# Mutating a minibinder against an Actinomyces nuclease family protein

The target, a bifunctional nuclease family protein from Actinomyces: MHGMSLMGVRASQEGGGLVAILVEEDGPRMVAVPVSARDALTLSSGEGTASSTWSALLTSTLHAVGAQLRGLVLDVDADGALSTGVRVVAADGGEHLVPCCPAEALILAYERRARLRASSALLRLRAVDLTGETVQEQVARLRSALDAGPGGLGP

The starting minibinder, 71 residues long: SFEKGRNIMVRYFARKIKEIAEAGKLKEAKEAYEAAVEALKILIFDEKEAEKLVKKLREEAEKIFKEAEKN

The predicted pose of the binder on its target:
Amino acid sequence: MHGMSLMGVRASQEGGGLVAILVEEDGPRMVAVPVSARDALTLSSGEGTASSTWSALLTSTLHAVGAQLRGLVLDVDADGALSTGVRVVAADGGEHLVPCCPAEALILAYERRARLRASSALLRLRAVDLTGETVQEQVARLRSALDAGPGGLGP
Amino acid sequence: SFEKGRNIMVRYFARKIKEIAEAGKLKEAKEAYEAAVEALKILIFDEKEAEKLVKKLREEAEKIFKEAEKN
């Protein structure tokens, strides 16, 4: 598992969608995650200006039953599609991974300061490495993928 | 809220540029610097915010290049 940090949200040039840009904390690998305009606004408004009511309700519910939000996981399913989950620790110490959509994971990571991590498989399949000998080529691929619209960045 | 991720990228680009320059590959280090500037401009939608990060990277790269040229 690799720690990830959100570094921005940007529109595609086609006007069809928005993506959240994540950077690997120990390296330059980047992943683009499709998000709705509403979710992008939540992510862009900063830590102290807006809070989604559903994330506050989720956190209060977990607290009421003695559970804790441990972190968020980005992975790929068998078809290579982005899959995400919420890591929860129950009151008895049991750990659970609860499936969610990618935007939910990102909003929880940002509003509740939960750790966001990506699997090695996700990074191999979907990450763009923006440093090294092929940086110019990877910059061109990144620009093309972001400007072509939603669908995310691929290998 | 985006500050942590953005600083991670600037530090990583600066480190890679430094490693290339210290290996004696100054031309390649300058090429890596120019590519990193382009990457920041692609990744950061707001031009003013992108220029802030480019300025941080430029300051680091200038130190690296001056040190490498002394050797």
């Amino acid at each position: 598992m690799h720690g990830m940090s959100l570094m921005g949200v940007r529109a595609s040039q086609e006007g069809g969608g928005l993506v959240a840009i994540l950077v690997e904390e120990d390296g330059p690998r980047m992943v683009a995650v499709p998000v709705s305009a509403r979710d992008a606004l939540t992510l862009s408004s900063g830590e102290g200006t807006a809070s989604s009511t559903w994330s506050a309700l989720l956190t209060s519910t977990l607290h009421a039953v003695g559970a804790q939000l441990r972190g968020l996981v980005l992975d790929v399913d068998a078809d290579g599609a982005l899959s995400t989950g919420v890591r929860v620790v129950a009151a008895d110490g049991g750990e659970h991974l609860v499936p969610c959509c990618p935007a939910e994971a990102l909003i929880l990571a940002y509003e509740r300061r939960a750790r966001l991590r990506a699997s090695s498989a996700l990074l191999r399949l979907r990450a763009v490495d923006l440093t090294g000998e092929t940086v110019q080529e990877q910059v061109a691929r990144l620009r093309s993928a972001l400007d072509a619209g939603p669908g995310g960045l691929g290998p | 809220s985006f500050e942590k991720g953005r600083n991670i990228m600037v530090r990583y680009f600066a480190r890679k540029i430094k490693e290339i320059a210290e290996a004696g590959k100054l031309k390649e280090a300058k090429e890596a610097y120019e590519a990193a500037v382009e990457a920041l401009k692609i990744l950061i939608f707001d031009e003013k915010e992108a220029e802030k990060l480019v300025k941080k990277l430029r300051e680091e790269a200038e130190k690296i290049f001056k040190e490498a040229e002394k050797n």

The target site included strands bearing Met7, Arg10 and Val23, loops around Glu25 and Thr131, and helices bearing Leu43, Tyr110 and Leu142. The binder met it mainly through its N-terminus and first two helices.

All structures and binding outcomes here were computed, not measured. Each variant was built on and compared with the reference, the best design up to that point.

## S1N + A39T

Predicted affinity increased with S1N + A39T. At the binder's N-terminus, Asn1 hydrogen-bonded to target Tyr110, as Ser1's backbone had. In helix 2, Ala39 had only grazed target Val139, whereas the larger Thr39 packed against target Leu142. Either mutation could have been responsible, and both entered the reference.

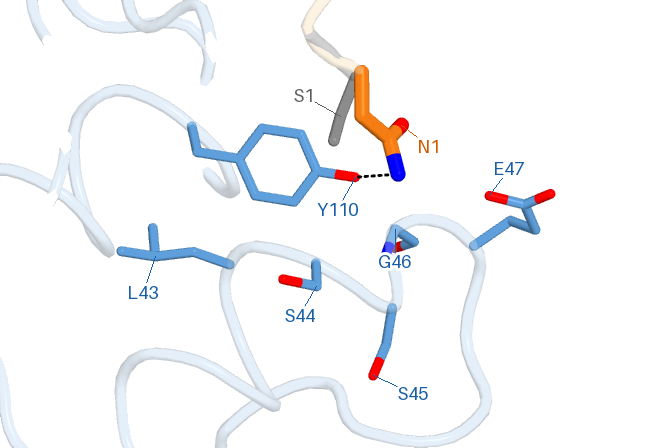
S1N near target Tyr110 and Leu43, with the old side chain in gray, the new one in orange and target residues in blue. Only one of the repeated predictions is pictured each time, with dashes for its possible hydrogen bonds; the text counts only contacts that most of the models share.

## F2H

F2H sharply lowered predicted affinity. The binder's Phe2 had nestled against target Leu6, Met7, Gly8, Leu43 and Ser44. His2 kept the strand contacts but traded packing on the last two for a hydrogen bond to the target's Leu43 backbone. A smaller, more polar ring probably suited this greasy patch poorly.

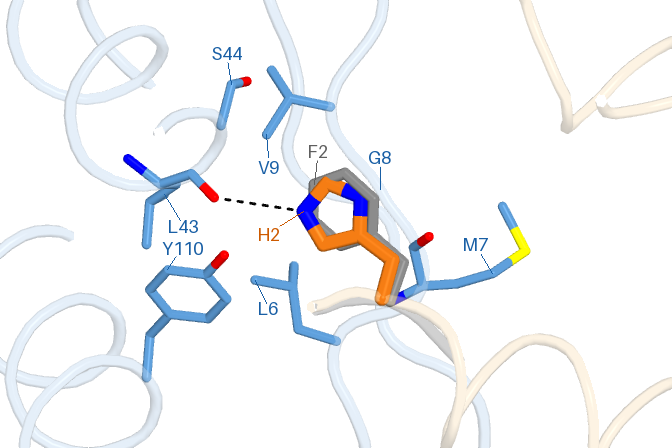
F2H beside target Leu6, Met7, Gly8, Leu43 and Ser44.

## K4P + E28L + L43F

With K4P + E28L + L43F, predicted affinity was far lower, and the binder could not be placed reliably. Its Lys4 had formed a salt bridge with target Glu25, its Leu43 had lain against target Met7, Ile21, Met30 and Leu142, and its Glu28 had no lasting contact. Proline may have disturbed helix 1, or phenylalanine may have crowded the hydrophobic patch.

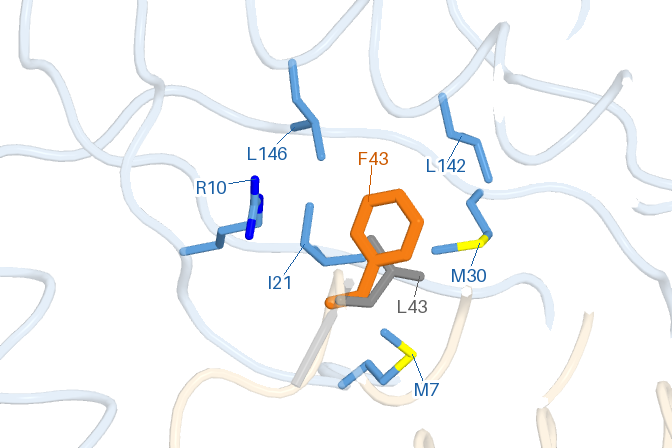
The binder's L43F with target Met7, Ile21, Met30 and Leu142.

## E31K

E31K decreased predicted affinity. The binder's Glu31 had only brushed target Glu133 and Thr134, and Lys31 found no stable partner, despite the nearby negative charge. Binder Thr39 also lost its packing on target Leu142, a possible indirect cost.

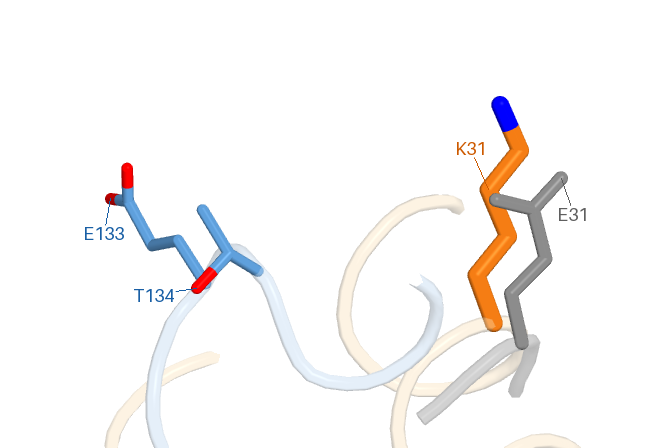
E31K near target Glu133 and Thr134.

## K4H

Predicted affinity was essentially unchanged by K4H, so the reference kept Lys4. The salt bridge to target Glu25 gave way to glancing contacts with target Ser5 and Glu25, suggesting that the charge pair contributed little.

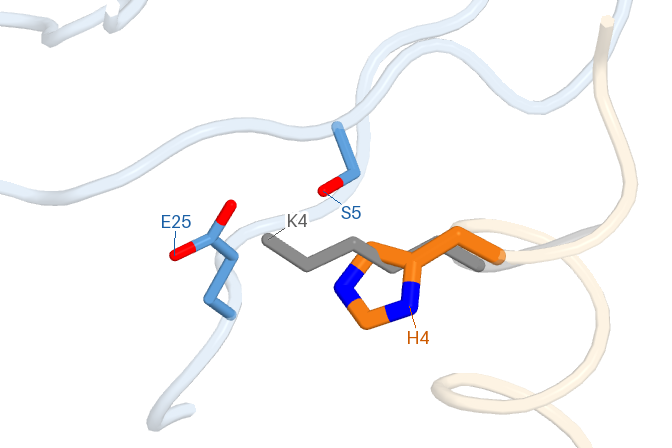
K4H beside target Ser5 and Glu25.

## F2N

F2N brought a large decrease in predicted affinity. Binder Asn2 still touched target Leu6, Met7 and Gly8, but no longer packed on target Leu43 or Ser44. As with histidine, a smaller polar side chain apparently could not replace the phenyl ring.

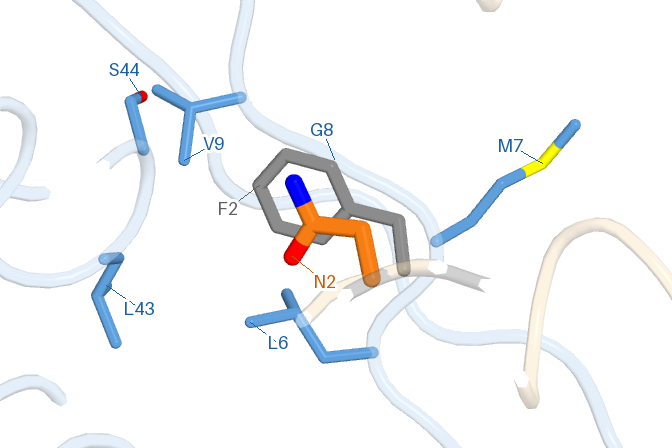
F2N with target Leu6, Met7, Gly8, Leu43 and Ser44.

## E31S + E34N + A35Q

The variant E31S + E34N + A35Q had lower predicted affinity. Binder Ser31 and Asn34 lost the glutamates' faint contacts with target residues 133 to 135. Binder Gln35 stayed on target Val135 and exchanged packing on Thr134 for a hydrogen bond to Gln138. That bond did not rescue the combination.

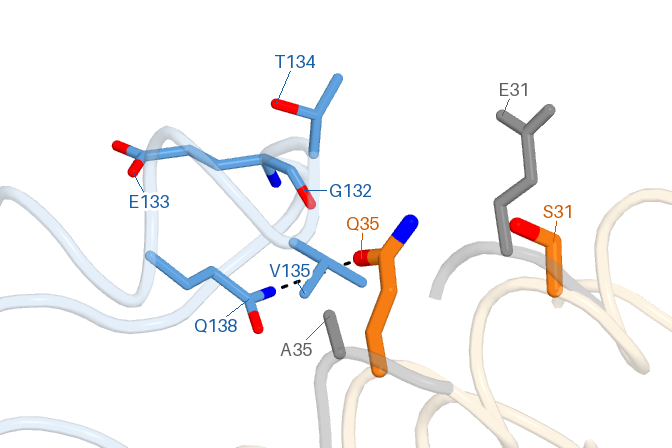
A35Q and E31S near target Glu133, Thr134, Val135 and Gln138.

## I8P + E28N + I42V

Predicted affinity fell steeply with I8P + E28N + I42V, and no dependable binding arrangement emerged. Binder Ile8 had rested on target Val23 and Glu25, and binder Ile42 on target Val139 and Leu142, while binder Glu28 had no regular partner. Proline lacks the backbone NH that a helix needs, making I8P a plausible but unproven cause.

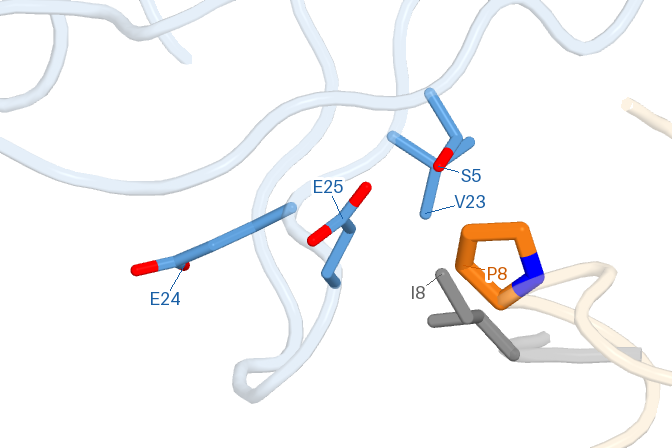
I8P beside target Val23, Glu24 and Glu25.

## M9R + A36R + F45E

M9R + A36R + F45E increased predicted affinity. Binder Arg9 kept methionine's packing on target Met7 and Val23, gave up target Leu130, and hydrogen-bonded to the target backbone at Glu24 and Gly27. Arginine can do both jobs because its polar tip sits on a hydrocarbon stem.

Binder positions 36 and 45 had lacked steady contacts in the reference. Now Arg36 lay against target Thr131 and bonded to the Gly132 backbone, while Glu45 lay against the oppositely charged target Arg10 and bonded to the Ala11 backbone. The mutations' separate shares were unknown, and all three were carried forward.

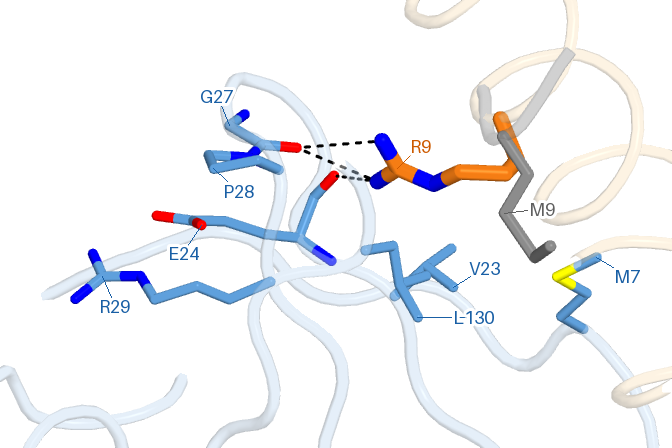
M9R with target Met7, Val23, Glu24, Gly27 and Leu130.

## R6E

After R6E, predicted affinity was much lower, and the modelled complex became uncertain. Binder Arg6 had packed on target Met7 and hydrogen-bonded to its backbone. Glutamate is shorter, reverses the charge and cannot donate that bond, so it probably removed an anchor.

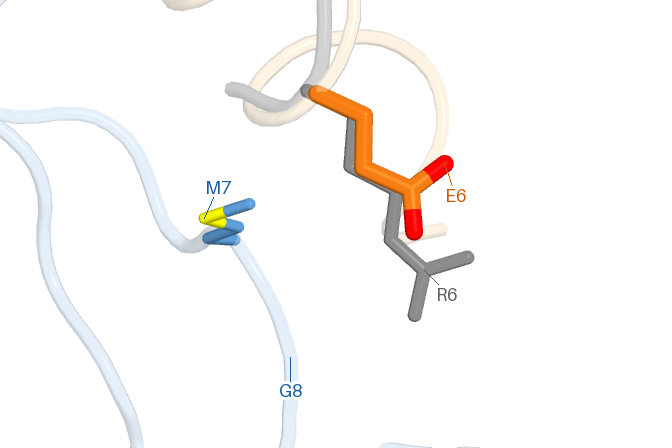
R6E next to target Met7 and Gly8.

## F2Y + T39N

F2Y + T39N lowered predicted affinity. Binder Tyr2 lost phenylalanine's contacts with target Val9 and Leu43, and binder Asn39 kept target Leu142 but lost Leu130. Both mutations added polarity against nonpolar surface, so either could have contributed.

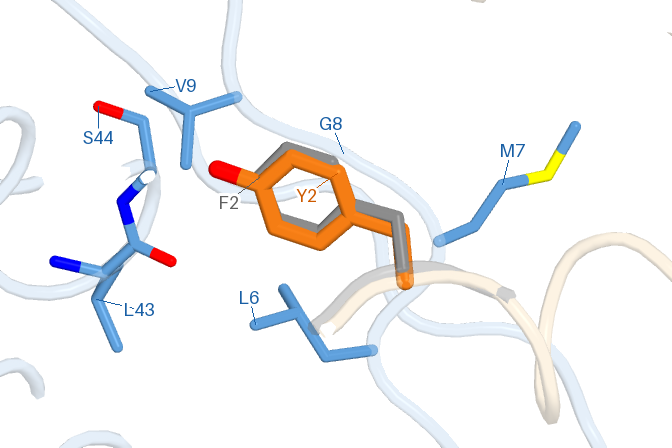
F2Y among target Leu6, Met7, Val9 and Leu43.

## A35P + E38L + E45D

Predicted affinity decreased greatly with A35P + E38L + E45D, and the binder shifted on the target. Its positions 35 and 38 lost contact with target Val135, and the shorter Asp45 no longer engaged target Arg10 or Ala11. Proline may have distorted helix 2, but the shift obscured each mutation's effect.

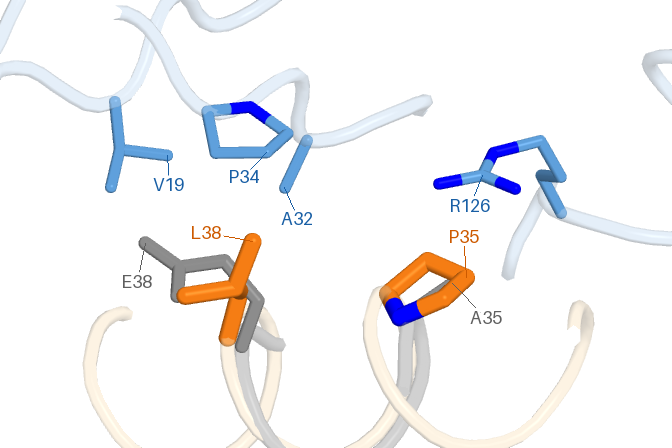
A35P and E38L, with the old binder laid onto the new pose and target Val19, Ala32, Pro34 and Arg126 drawn.

## Y12H + A35V + E45L

Y12H + A35V + E45L left predicted affinity far lower. Binder Tyr12 had spanned target Gly27, Pro28 and Thr131, whereas His12 reached only Gly27. Binder Leu45 merely skimmed target Val9 and Arg10 and lost the bond to Ala11. These losses may have outweighed binder Val35's fuller packing on target Thr134, Val135 and Gln138.

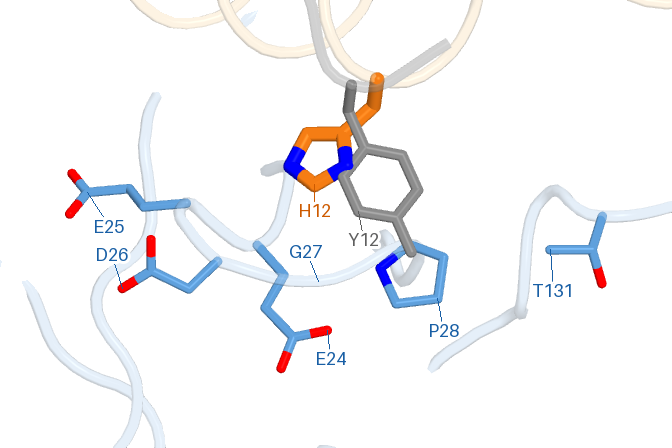
Y12H near target Gly27, Pro28 and Thr131.

## F13Y + I42V

For F13Y + I42V, predicted affinity was lower. Binder Phe13 had packed on target Leu130 and Thr131, but Tyr13 scarcely reached Leu130. Binder Val42 retained the backbone hydrogen bond to target Arg10 yet, one carbon smaller, lost target Val139 and Leu142. Reduced packing at either position could explain the decline.

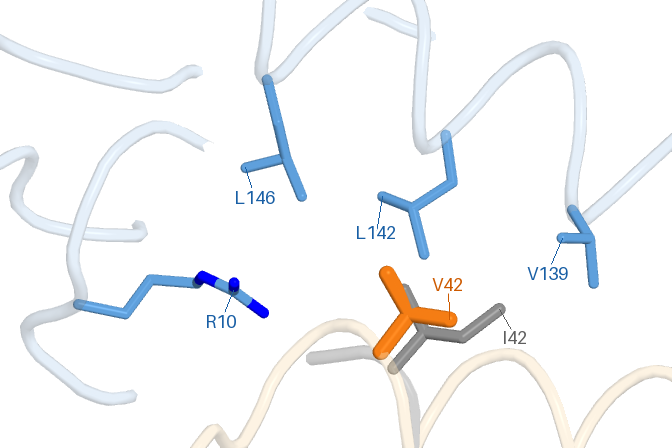
I42V with target Arg10, Val139 and Leu142.

## A35E + E51K

A35E + E51K decreased predicted affinity. Binder Glu35 lost alanine's light touch on target Val135 and Gln138, and binder position 51, in helix 3, had no steady contact in either form. Elsewhere, binder Arg36 and Leu43 stopped packing on target Thr131 and Leu130, respectively, so the cost may have been indirect.

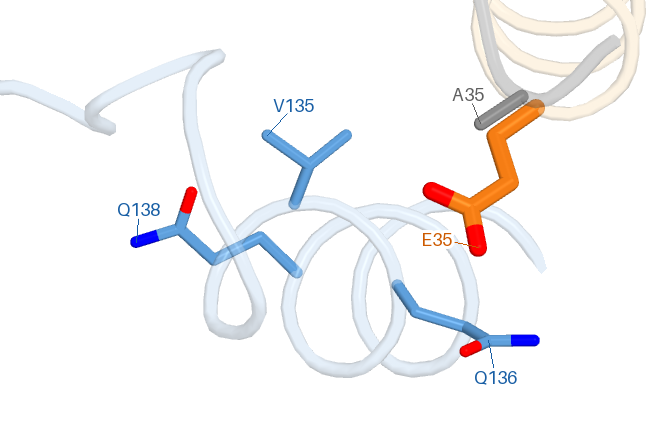
A35E near target Val135, Gln136 and Gln138.

## A32F

Predicted affinity was higher with A32F. Binder Ala32 had made no lasting contact, but Phe32 reached from helix 2 to target Thr131, already flanked by binder Tyr12, Phe13 and Arg36. The ring probably helped bury this loop, and it joined the reference.

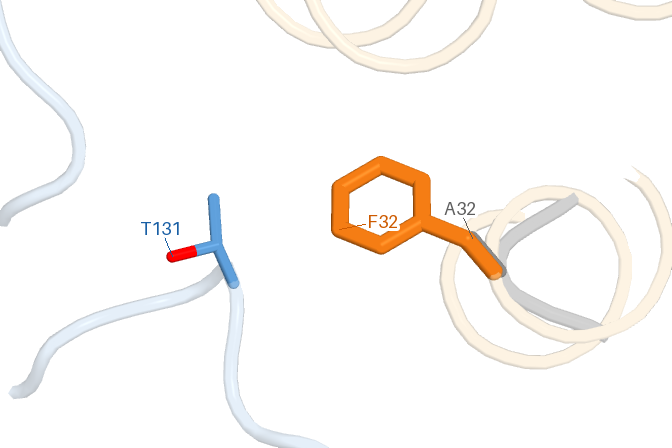
A32F beside target Thr131.

## N1S + T39I

N1S + T39I left predicted affinity about level and was not adopted. Binder Asn1 had loosely touched target Leu43, Ser45, Gly46, Glu47 and Tyr110, while Ser1 brushed only Tyr110. Binder Ile39 preserved the packing on target Leu130 without threonine's hydrogen bond to target Gln138. Unless the two effects cancelled, neither Asn1 nor that bond mattered much.

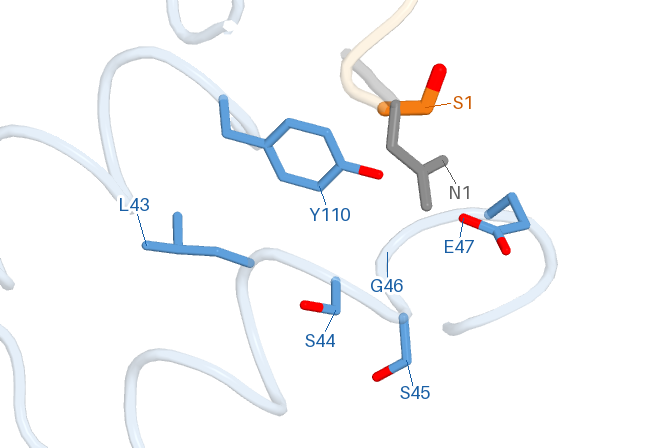
N1S near target Leu43, Ser45, Gly46, Glu47 and Tyr110.

## The final design

The best design carried S1N + M9R + A32F + A36R + A39T + F45E. Its predicted affinity was far higher than the starting binder's, and its interface was modelled with confidence.

Its sequence: NFEKGRNIRVRYFARKIKEIAEAGKLKEAKEFYEARVETLKILIEDEKEAEKLVKKLREEAEKIFKEAEKN

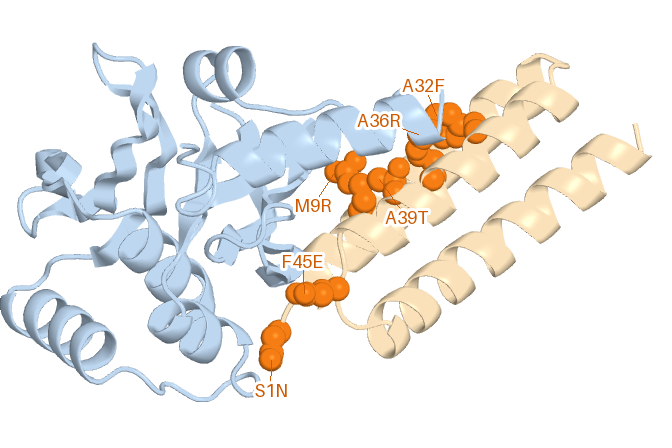
The whole final complex, with the target in pale blue, the binder in pale orange and side chains that differ from the start as orange spheres.

## What this target wants from a binder

The predictions most clearly favored three binder residues, each tested alone: Phe2 against target Leu6, Met7 and Leu43, Arg6 at the target's Met7 backbone, and Phe32 on target Thr131.

Evidence from combined mutations favored long side chains that both pack and bond to the target backbone, namely binder Arg9, Arg36 and Glu45. It also supported keeping the binder's aromatic Tyr12 and Phe13 against the target loops, and its aliphatic Ile42 and Leu43 on the surface formed by target Met7, Leu130, Val139 and Leu142. Binder position 39 appeared to suit threonine or isoleucine, and positions 1 and 4 seemed tolerant of modest changes.

The predictions disfavored polar replacements for binder Phe2 and charge reversal at Arg6 or Glu31. Every variant that replaced binder Ala35 or put proline in a helix also had lower predicted affinity, though always in the company of other mutations.